# Fitting a minibinder to the strands of a DUF4402 protein

One tyrosine on the target, a bacterial DUF4402 domain-containing protein, offers our 67-residue minibinder both an aromatic surface and a hydrogen-bonding partner. All structures and outcomes here are computed predictions, not laboratory measurements.

Target sequence: MVASSRAAANFPVPGTGVLRVAHGTYEHASNLAAGTTIDYCRIPKGAVVVGGYWCGDDLDTGTEELNIDIGWAANGVDAADPDGFGNLDVITGDVSVHVPVAGIYYPLQGKLFTDGPQTFGAETVLQAVINVDAATGGTGTTSMVVYYYVP

Starting binder: SYRVLEMIVEKLTPEKAKANPKTLPLMHRSMQDNLFFRRIFREYGIDYVRFYPRNGEFLQRFKVEHH

The predicted pose of the binder on its target:
């Protein structure tokens, strides 16, 4: 809680850049195998990511085994970080992940939580990685939305 | 005299926004819950968020709730 308001060490100043939203939607036609990446969107060189979310349909209709990392691919300047925005452990007791349903969405976390806004030195693909595939099903729609600015 | 935060939504046309009317409300709700945006809303006294496509045509406006 920042009721007494203090600036974090990496608090960005929005005065020179326009705040923007990058987004993408993927239609899962089948159960994607472990190791598969899903490329949702690109952000430009110099982008500073301040937040976002992932959401989607219930992809795992059986025993809840589906496990997804959210992050970014290598861009030639920054190393890849498959879980840089966190890991979605769908076994947390809610098997329904619906786009955009009743306000259910998964905030991007990971380094956004530990390090604050993330800066990218080159055009970067934002992606999910399937760590463990769905037990049953695996079809549906998923989306990623990312908030950023370029200084 | 209102203070407005302007957001450019890449590749979201007015046609696509109308076809998917829950998209912008969800984005705004997500921004309301995000710590970075909550600080901006409070620090600068932001009254509205306005969403635009890259080409500058207005899409939708939402009132900021400071609770």
């Amino acid at each position: 809680m920042v009721a007494s308001s203090r600036a974090a060490a990496n608090f960005p100043v929005p005065g020179t850049g326009v705040l923007r939203v990058a987004h993408g939607t993927y239609e899962h036609a089948s159960n994607l195998a472990a190791g598969t990446t899903i490329d949702y969107c690109r952000i430009p060189k110099g982008a500073v990511v301040v937040g976002g979310y992932w959401c989607g349909d219930d992809l795992d209709t059986g025993t809840e085994e589906l496990n997804i990392d959210i992050g970014w691919a290598a861009n030639g300047v920054d190393a890849a970080d498959p879980d840089g925005f966190g890991n979605l452990d769908v076994i947390t007791g809610d098997v329904s992940v619906h786009v955009p349903v009743a306000g259910i969405y998964y905030p991007l976390q990971g380094k956004l939580f530990t390090d604050g806004p993330q800066t990218f030195g080159a055009e970067t693909v934002l992606q999910a990685v399937i760590n463990v595939d769905a037990a049953t099903g695996g079809t549906g729609t998923t989306s990623m939305v990312v908030y950023y600015y370029v200084p | 005299s209102y203070r407005v935060l302007e957001m450019i939504v890449e590749k979201l046309t007015p046609e696509k926004a109308k076809a998917n009317p829950k998209t912008l409300p969800l984005m705004h709700r997500s921004m309301q819950d995000n710590l970075f945006f909550r600080r901006i809303f409070r620090e600068y006294g932001i009254d509205y968020v306005r969403f635009y496509p890259r080409n500058g045509e207005f899409l939708q406006r939402f009132k900021v709730e400071h609770h």

That tyrosine, Y147, meets the binder's second and third helices. The second also covers target Y53 and Y105, while the third rests against target L19 and V50. Alongside, the binder's first strand forms backbone hydrogen bonds with target L19 and V21. Each variant edits the running best, initially the starting binder.

## The strand and the helices

Does V to L at position 9, with L to V at position 12, outperform the starting binder? No, predicted binding is far worse. Binder V9 originally rests on target V21, and L12, in a loop, grazes target H23. The variant cannot be placed reliably, so either change of shape could be responsible.

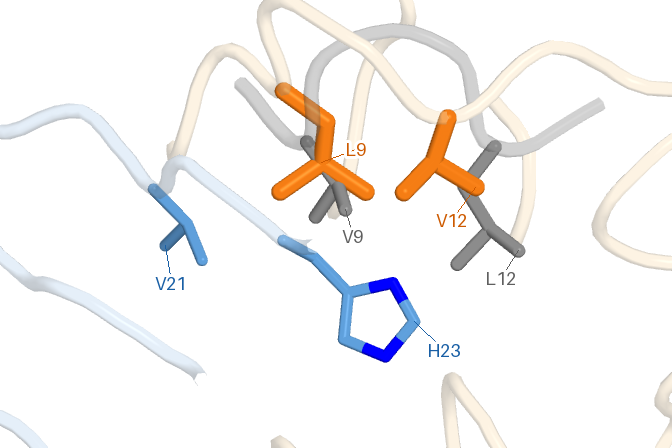
V to L at position 9 and L to V at position 12, with old side chains gray, new ones orange, and target V21 and H23 blue. These views use one predicted model apiece and draw its polar contacts as dashes; only those that persist from model to model count as bonds in the text.

How would the binder fare with R to K at position 29 and M to W at position 31? Likely far worse, with no dependable binding arrangement. In the second helix, R29 only skims the target, whereas M31 lies against target Y147. Bulky tryptophan may not fit there, though neither edit is tested alone.

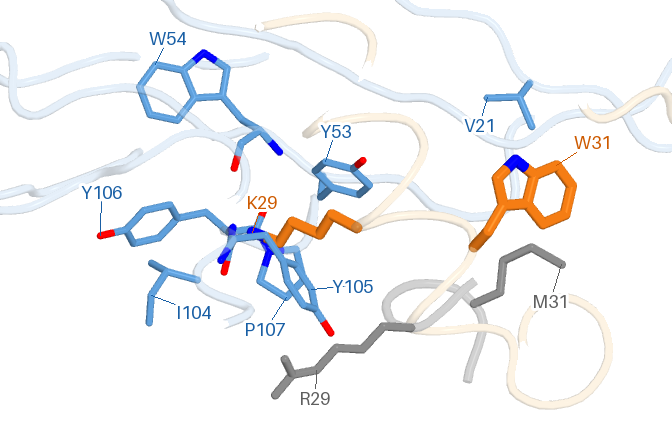
R to K at position 29 and M to W at position 31, overlaid on the earlier pose near target V21, Y53 and Y105.

Do S to R at position 30 and F to V at position 36 improve complementarity? No, modelled binding worsens sharply and placement becomes uncertain. Binder S30 nestles among target Y53, Y105 and Y147, hydrogen-bonding to Y147, while binder F36 covers target F11 and V50. Arginine could crowd one spot and valine underfill the other.

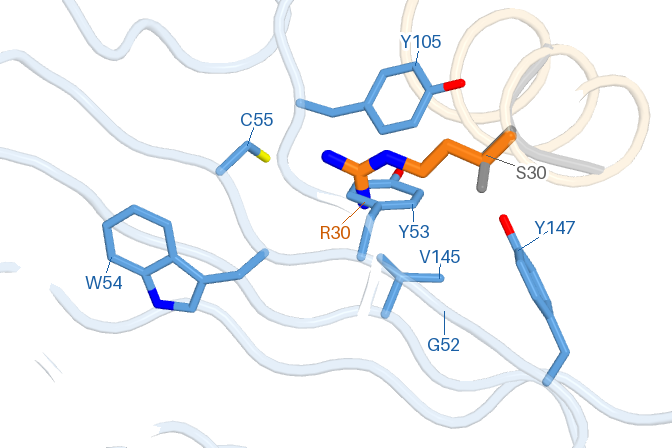
S to R at position 30, overlaid on the earlier pose among target Y53, Y105 and Y147.

Is binding preserved with F to Q at position 36? No, it is predicted to fall steeply, leaving no convincing complex. Polar glutamine probably cannot replace this third-helix ring against the greasy target residues F11 and V50.

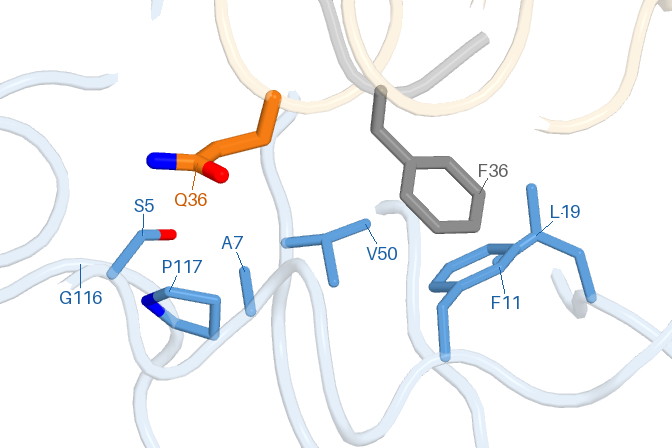
F to Q at position 36, near target F11, L19 and V50.

## The margins of the interface

Do E to N at position 6 and R to E at position 61 strengthen the binder's hold? Yes, predicted binding improves, and both edits carry forward. Position 6 brushes target L19 before and after, and position 61, on the third strand, has no lasting contact either way. Binder M27 gains packing against target Y53, but the edited residues' own contacts don't explain the improvement.

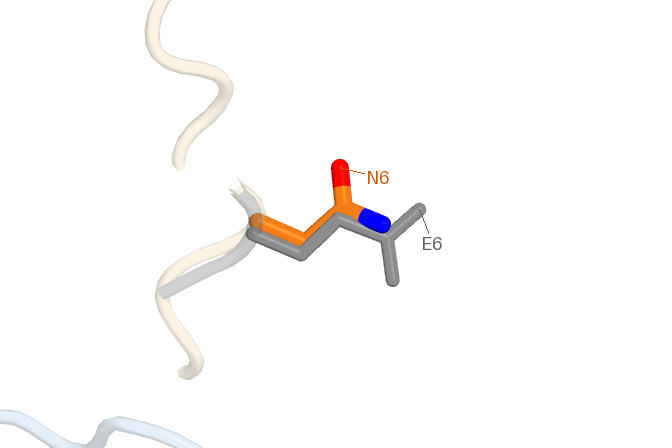
E to N at position 6, with no target residue close enough to draw.

## The helical face

Does M to A at position 27, with F to E at position 36, beat the running best? No, it is predicted to do far worse, with no trustworthy placement. Binder M27 had covered target V21, Y53 and V145, beyond alanine's likely reach. Glutamate also puts charge where binder F36 met nonpolar target V50.

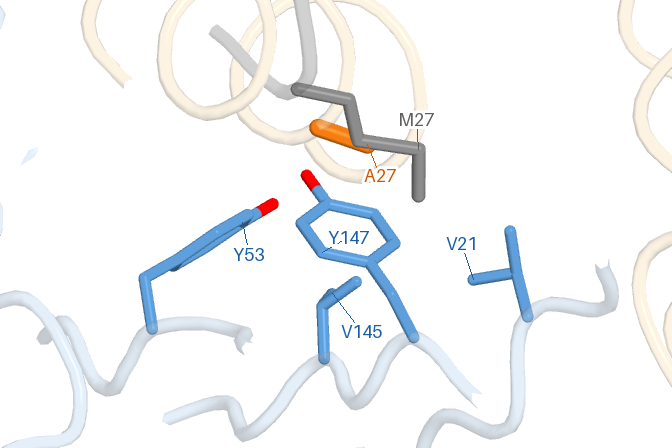
M to A at position 27, near target V21, Y53, V145 and Y147.

What if the binder carried S to K at position 30 and F to V at position 36? Expected binding is far weaker, and the complex is uncertain. Lysine may be too long for serine's niche among the target tyrosines, but the ring lost beside target V50 confounds that reading.

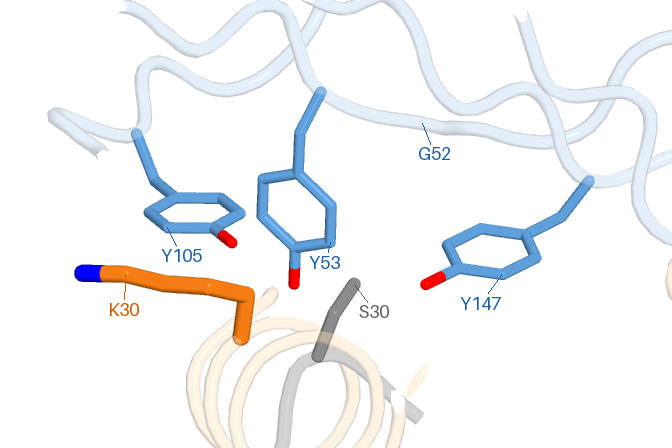
S to K at position 30, among target Y53, Y105 and Y147.

Does F to V at position 36 alone improve the fit? No, computed binding is far worse, with no reliable placement. Valine is hydrophobic but probably too short to replace the ring against target V50. This edit could therefore account for both earlier losses that included it.

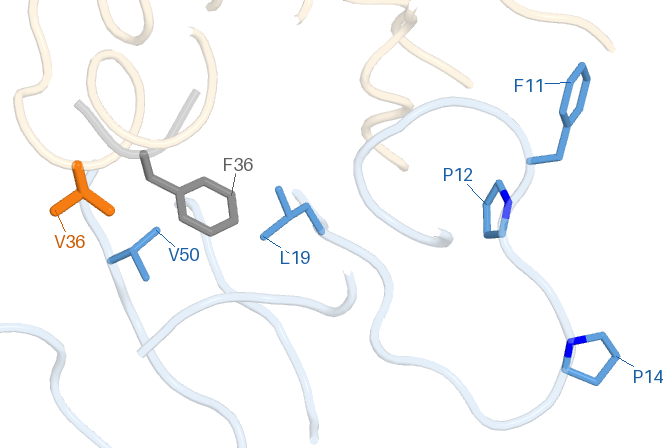
F to V at position 36, near target F11, L19 and V50.

Does binding survive S to Y at position 30 with F to V at position 37? No, it drops heavily in the prediction, and no clear arrangement emerges. Tyrosine may crowd the target's own tyrosines, while valine offers less surface where binder F37 spanned target L19, V50 and Y147.

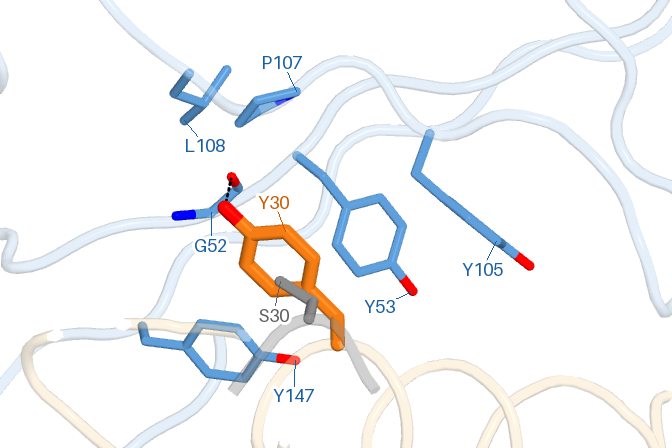
S to Y at position 30, among target Y53, Y105 and Y147.

Does F to I at position 37 tighten the grip? No, predicted binding weakens. Isoleucine keeps target V50 and Y147 but loses L19, suggesting that the ring's reach matters. The binder shifts, bringing its F36 onto target P117 and its Y44 onto target V13, without recovering the loss.

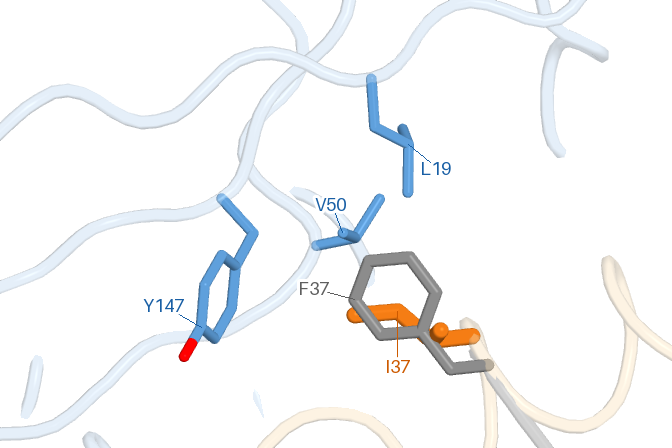
F to I at position 37, beside target L19, V50 and Y147.

Does F to L at position 36, with R to A at position 39, outperform the running best? No, it is modelled as far worse and cannot be placed with confidence. Binder R39 had no consistent target contact, so suspicion falls on leucine replacing the flat ring against target V50, although the pairing leaves that unproven.

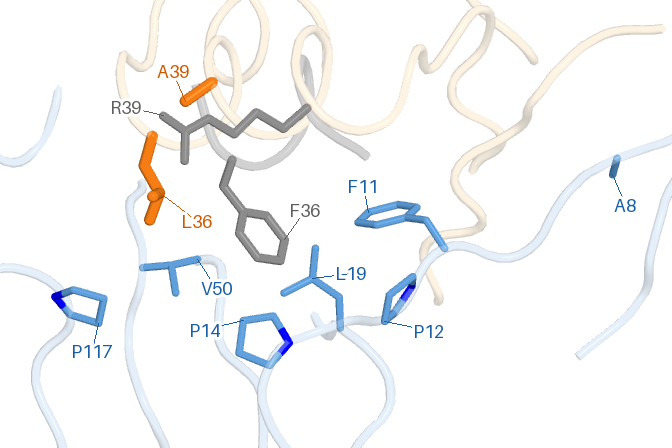
F to L at position 36 and R to A at position 39, near target F11, L19 and V50.

How would T to K at position 23 and I to L at position 40 fare? Likely better, and both join the running best. In the second helix, T23 merely grazed target Y53, whereas the longer lysine hydrogen-bonds to target H23. In the third, position 40 trades a light touch on target F11 for similar ones on P14 and L19. The new bond plausibly helps, but neither edit is isolated.

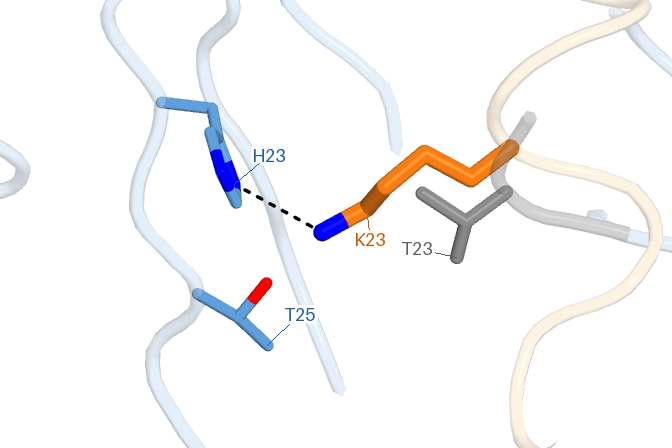
T to K at position 23, near target H23 and T25.

Do N to D at position 6 and F to P at position 36 improve complementarity? No, predicted binding worsens greatly, with no credible complex. Binder N6 only skimmed the target, while F36 lay against target V13 and V50. Proline removes that ring and may distort the helix, making it the likelier cause.

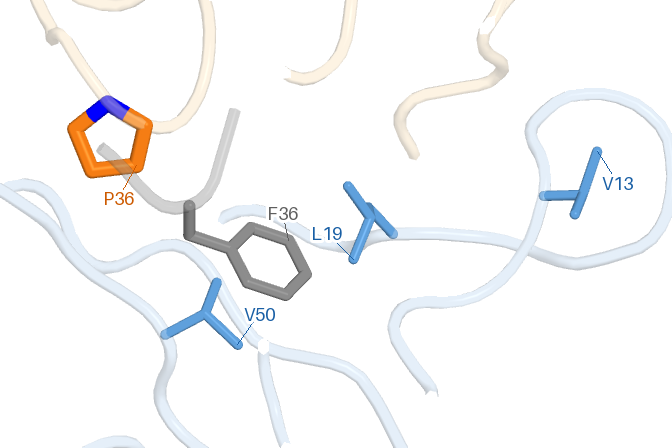
F to P at position 36, near target V13, L19 and V50.

## The paired strand and its surroundings

Is binding preserved with M to F at position 7? No, it is greatly reduced in the prediction. The ring still meets target L19 and V21, but the binder shifts: its I8 loses packing against target R20, and its R54 approaches that same positive residue. Flexible methionine may suit this strand position better.

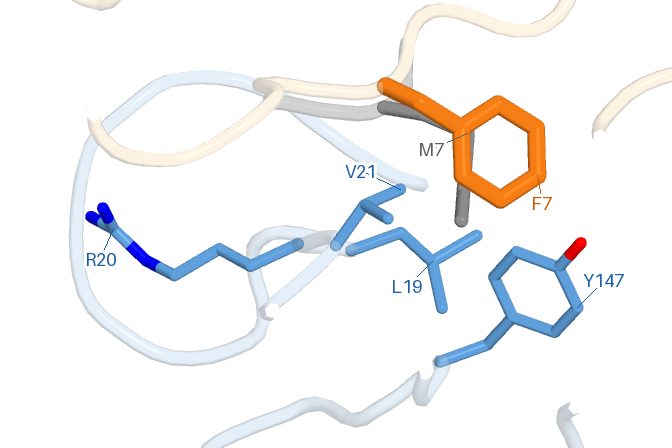
M to F at position 7, near target L19, R20 and V21.

Does K to E at position 22 strengthen the hold? No, computed binding stays roughly level, so lysine remains. Neither side chain keeps a target contact at this second-helix position, which may explain why reversing the charge is tolerated.

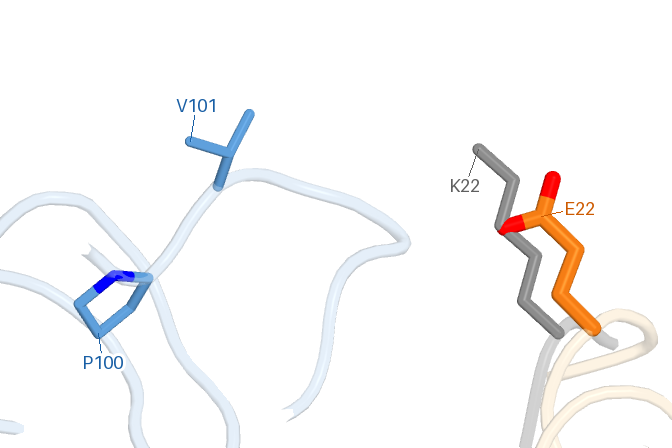
K to E at position 22, near target P100 and V101.

Does I to E at position 8, with F to V at position 36, beat the running best? No, predicted binding is far worse. Position 8 keeps its backbone hydrogen bonds but stops packing against target V18 and R20. In the shifted complex, valine meets target F11 instead of V13 and V50, and binder N34 loses its hydrogen bond to target V50's backbone. Valine already hurts alone, so glutamate's share is unclear.

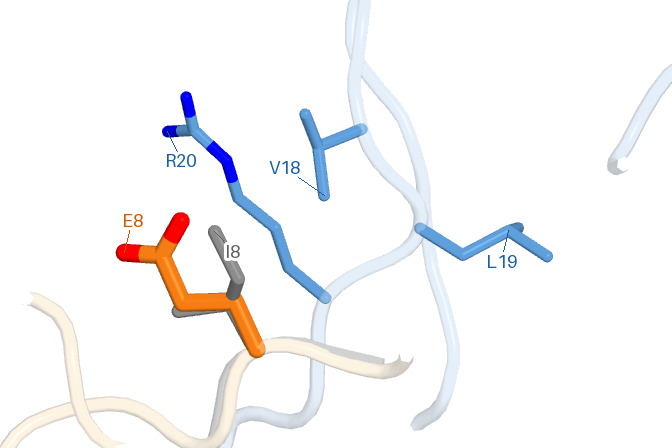
I to E at position 8, beside target V18, L19 and R20.

Were the binder to carry S to Q at position 30 and F to P at position 36, how would it fare? Likely far worse, with its placement unresolved. Glutamine may be too long to reproduce serine's hydrogen bond to target Y147, and proline again removes the third-helix ring.

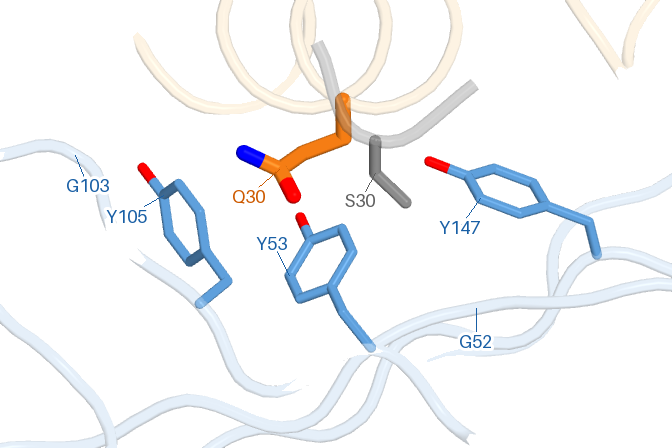
S to Q at position 30, among target Y53, Y105 and Y147.

Does R to E at position 54 improve complementarity? Yes, modelled binding improves, and the edit is kept. This loop arginine had no persistent contact, whereas glutamate lightly touches target R20, suggesting a better charge match. The binder shifts and its E10 packs against R20 too, although binder M7, L12 and M27 lose packing against target V21, H23 and Y53, respectively.

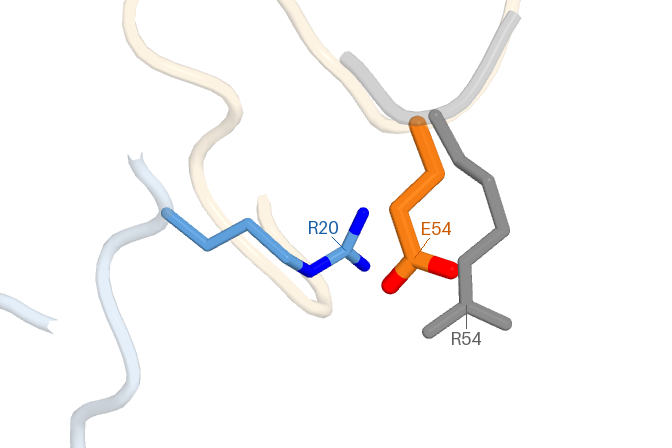
R to E at position 54, near target R20.

## What this target wants

The overall best design combines E to N at position 6, T to K at position 23, I to L at position 40, R to E at position 54 and R to E at position 61. Its interface is confidently modelled, and its predicted binding is far better than the start's.

Final binder: SYRVLNMIVEKLTPEKAKANPKKLPLMHRSMQDNLFFRRLFREYGIDYVRFYPENGEFLQEFKVEHH

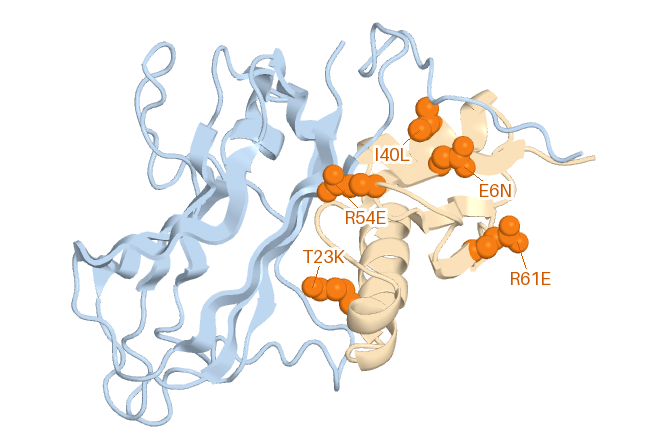
The final complex, with the target pale blue, the binder pale orange and side chains that differ from the start as orange spheres.

The predictions favor a binder strand paired with target L19 and V21, carrying flexible M7, hydrophobic I8 and V9, and an adjoining E10 salt-bridged to target R20. On the third helix, they favor phenylalanine at positions 36 and 37, against target V50. On the second, they support keeping M27 and M31 for packing and small, hydrogen-bonding S30 beside target Y147, though these are only edited in pairs.

At the edges, the predictions favor an acidic residue at binder position 54 and possibly a long hydrogen-bond donor at 23. They argue against phenylalanine at 7, positive charge facing target R20 and, most consistently, smaller or polar replacements for the binder's F36.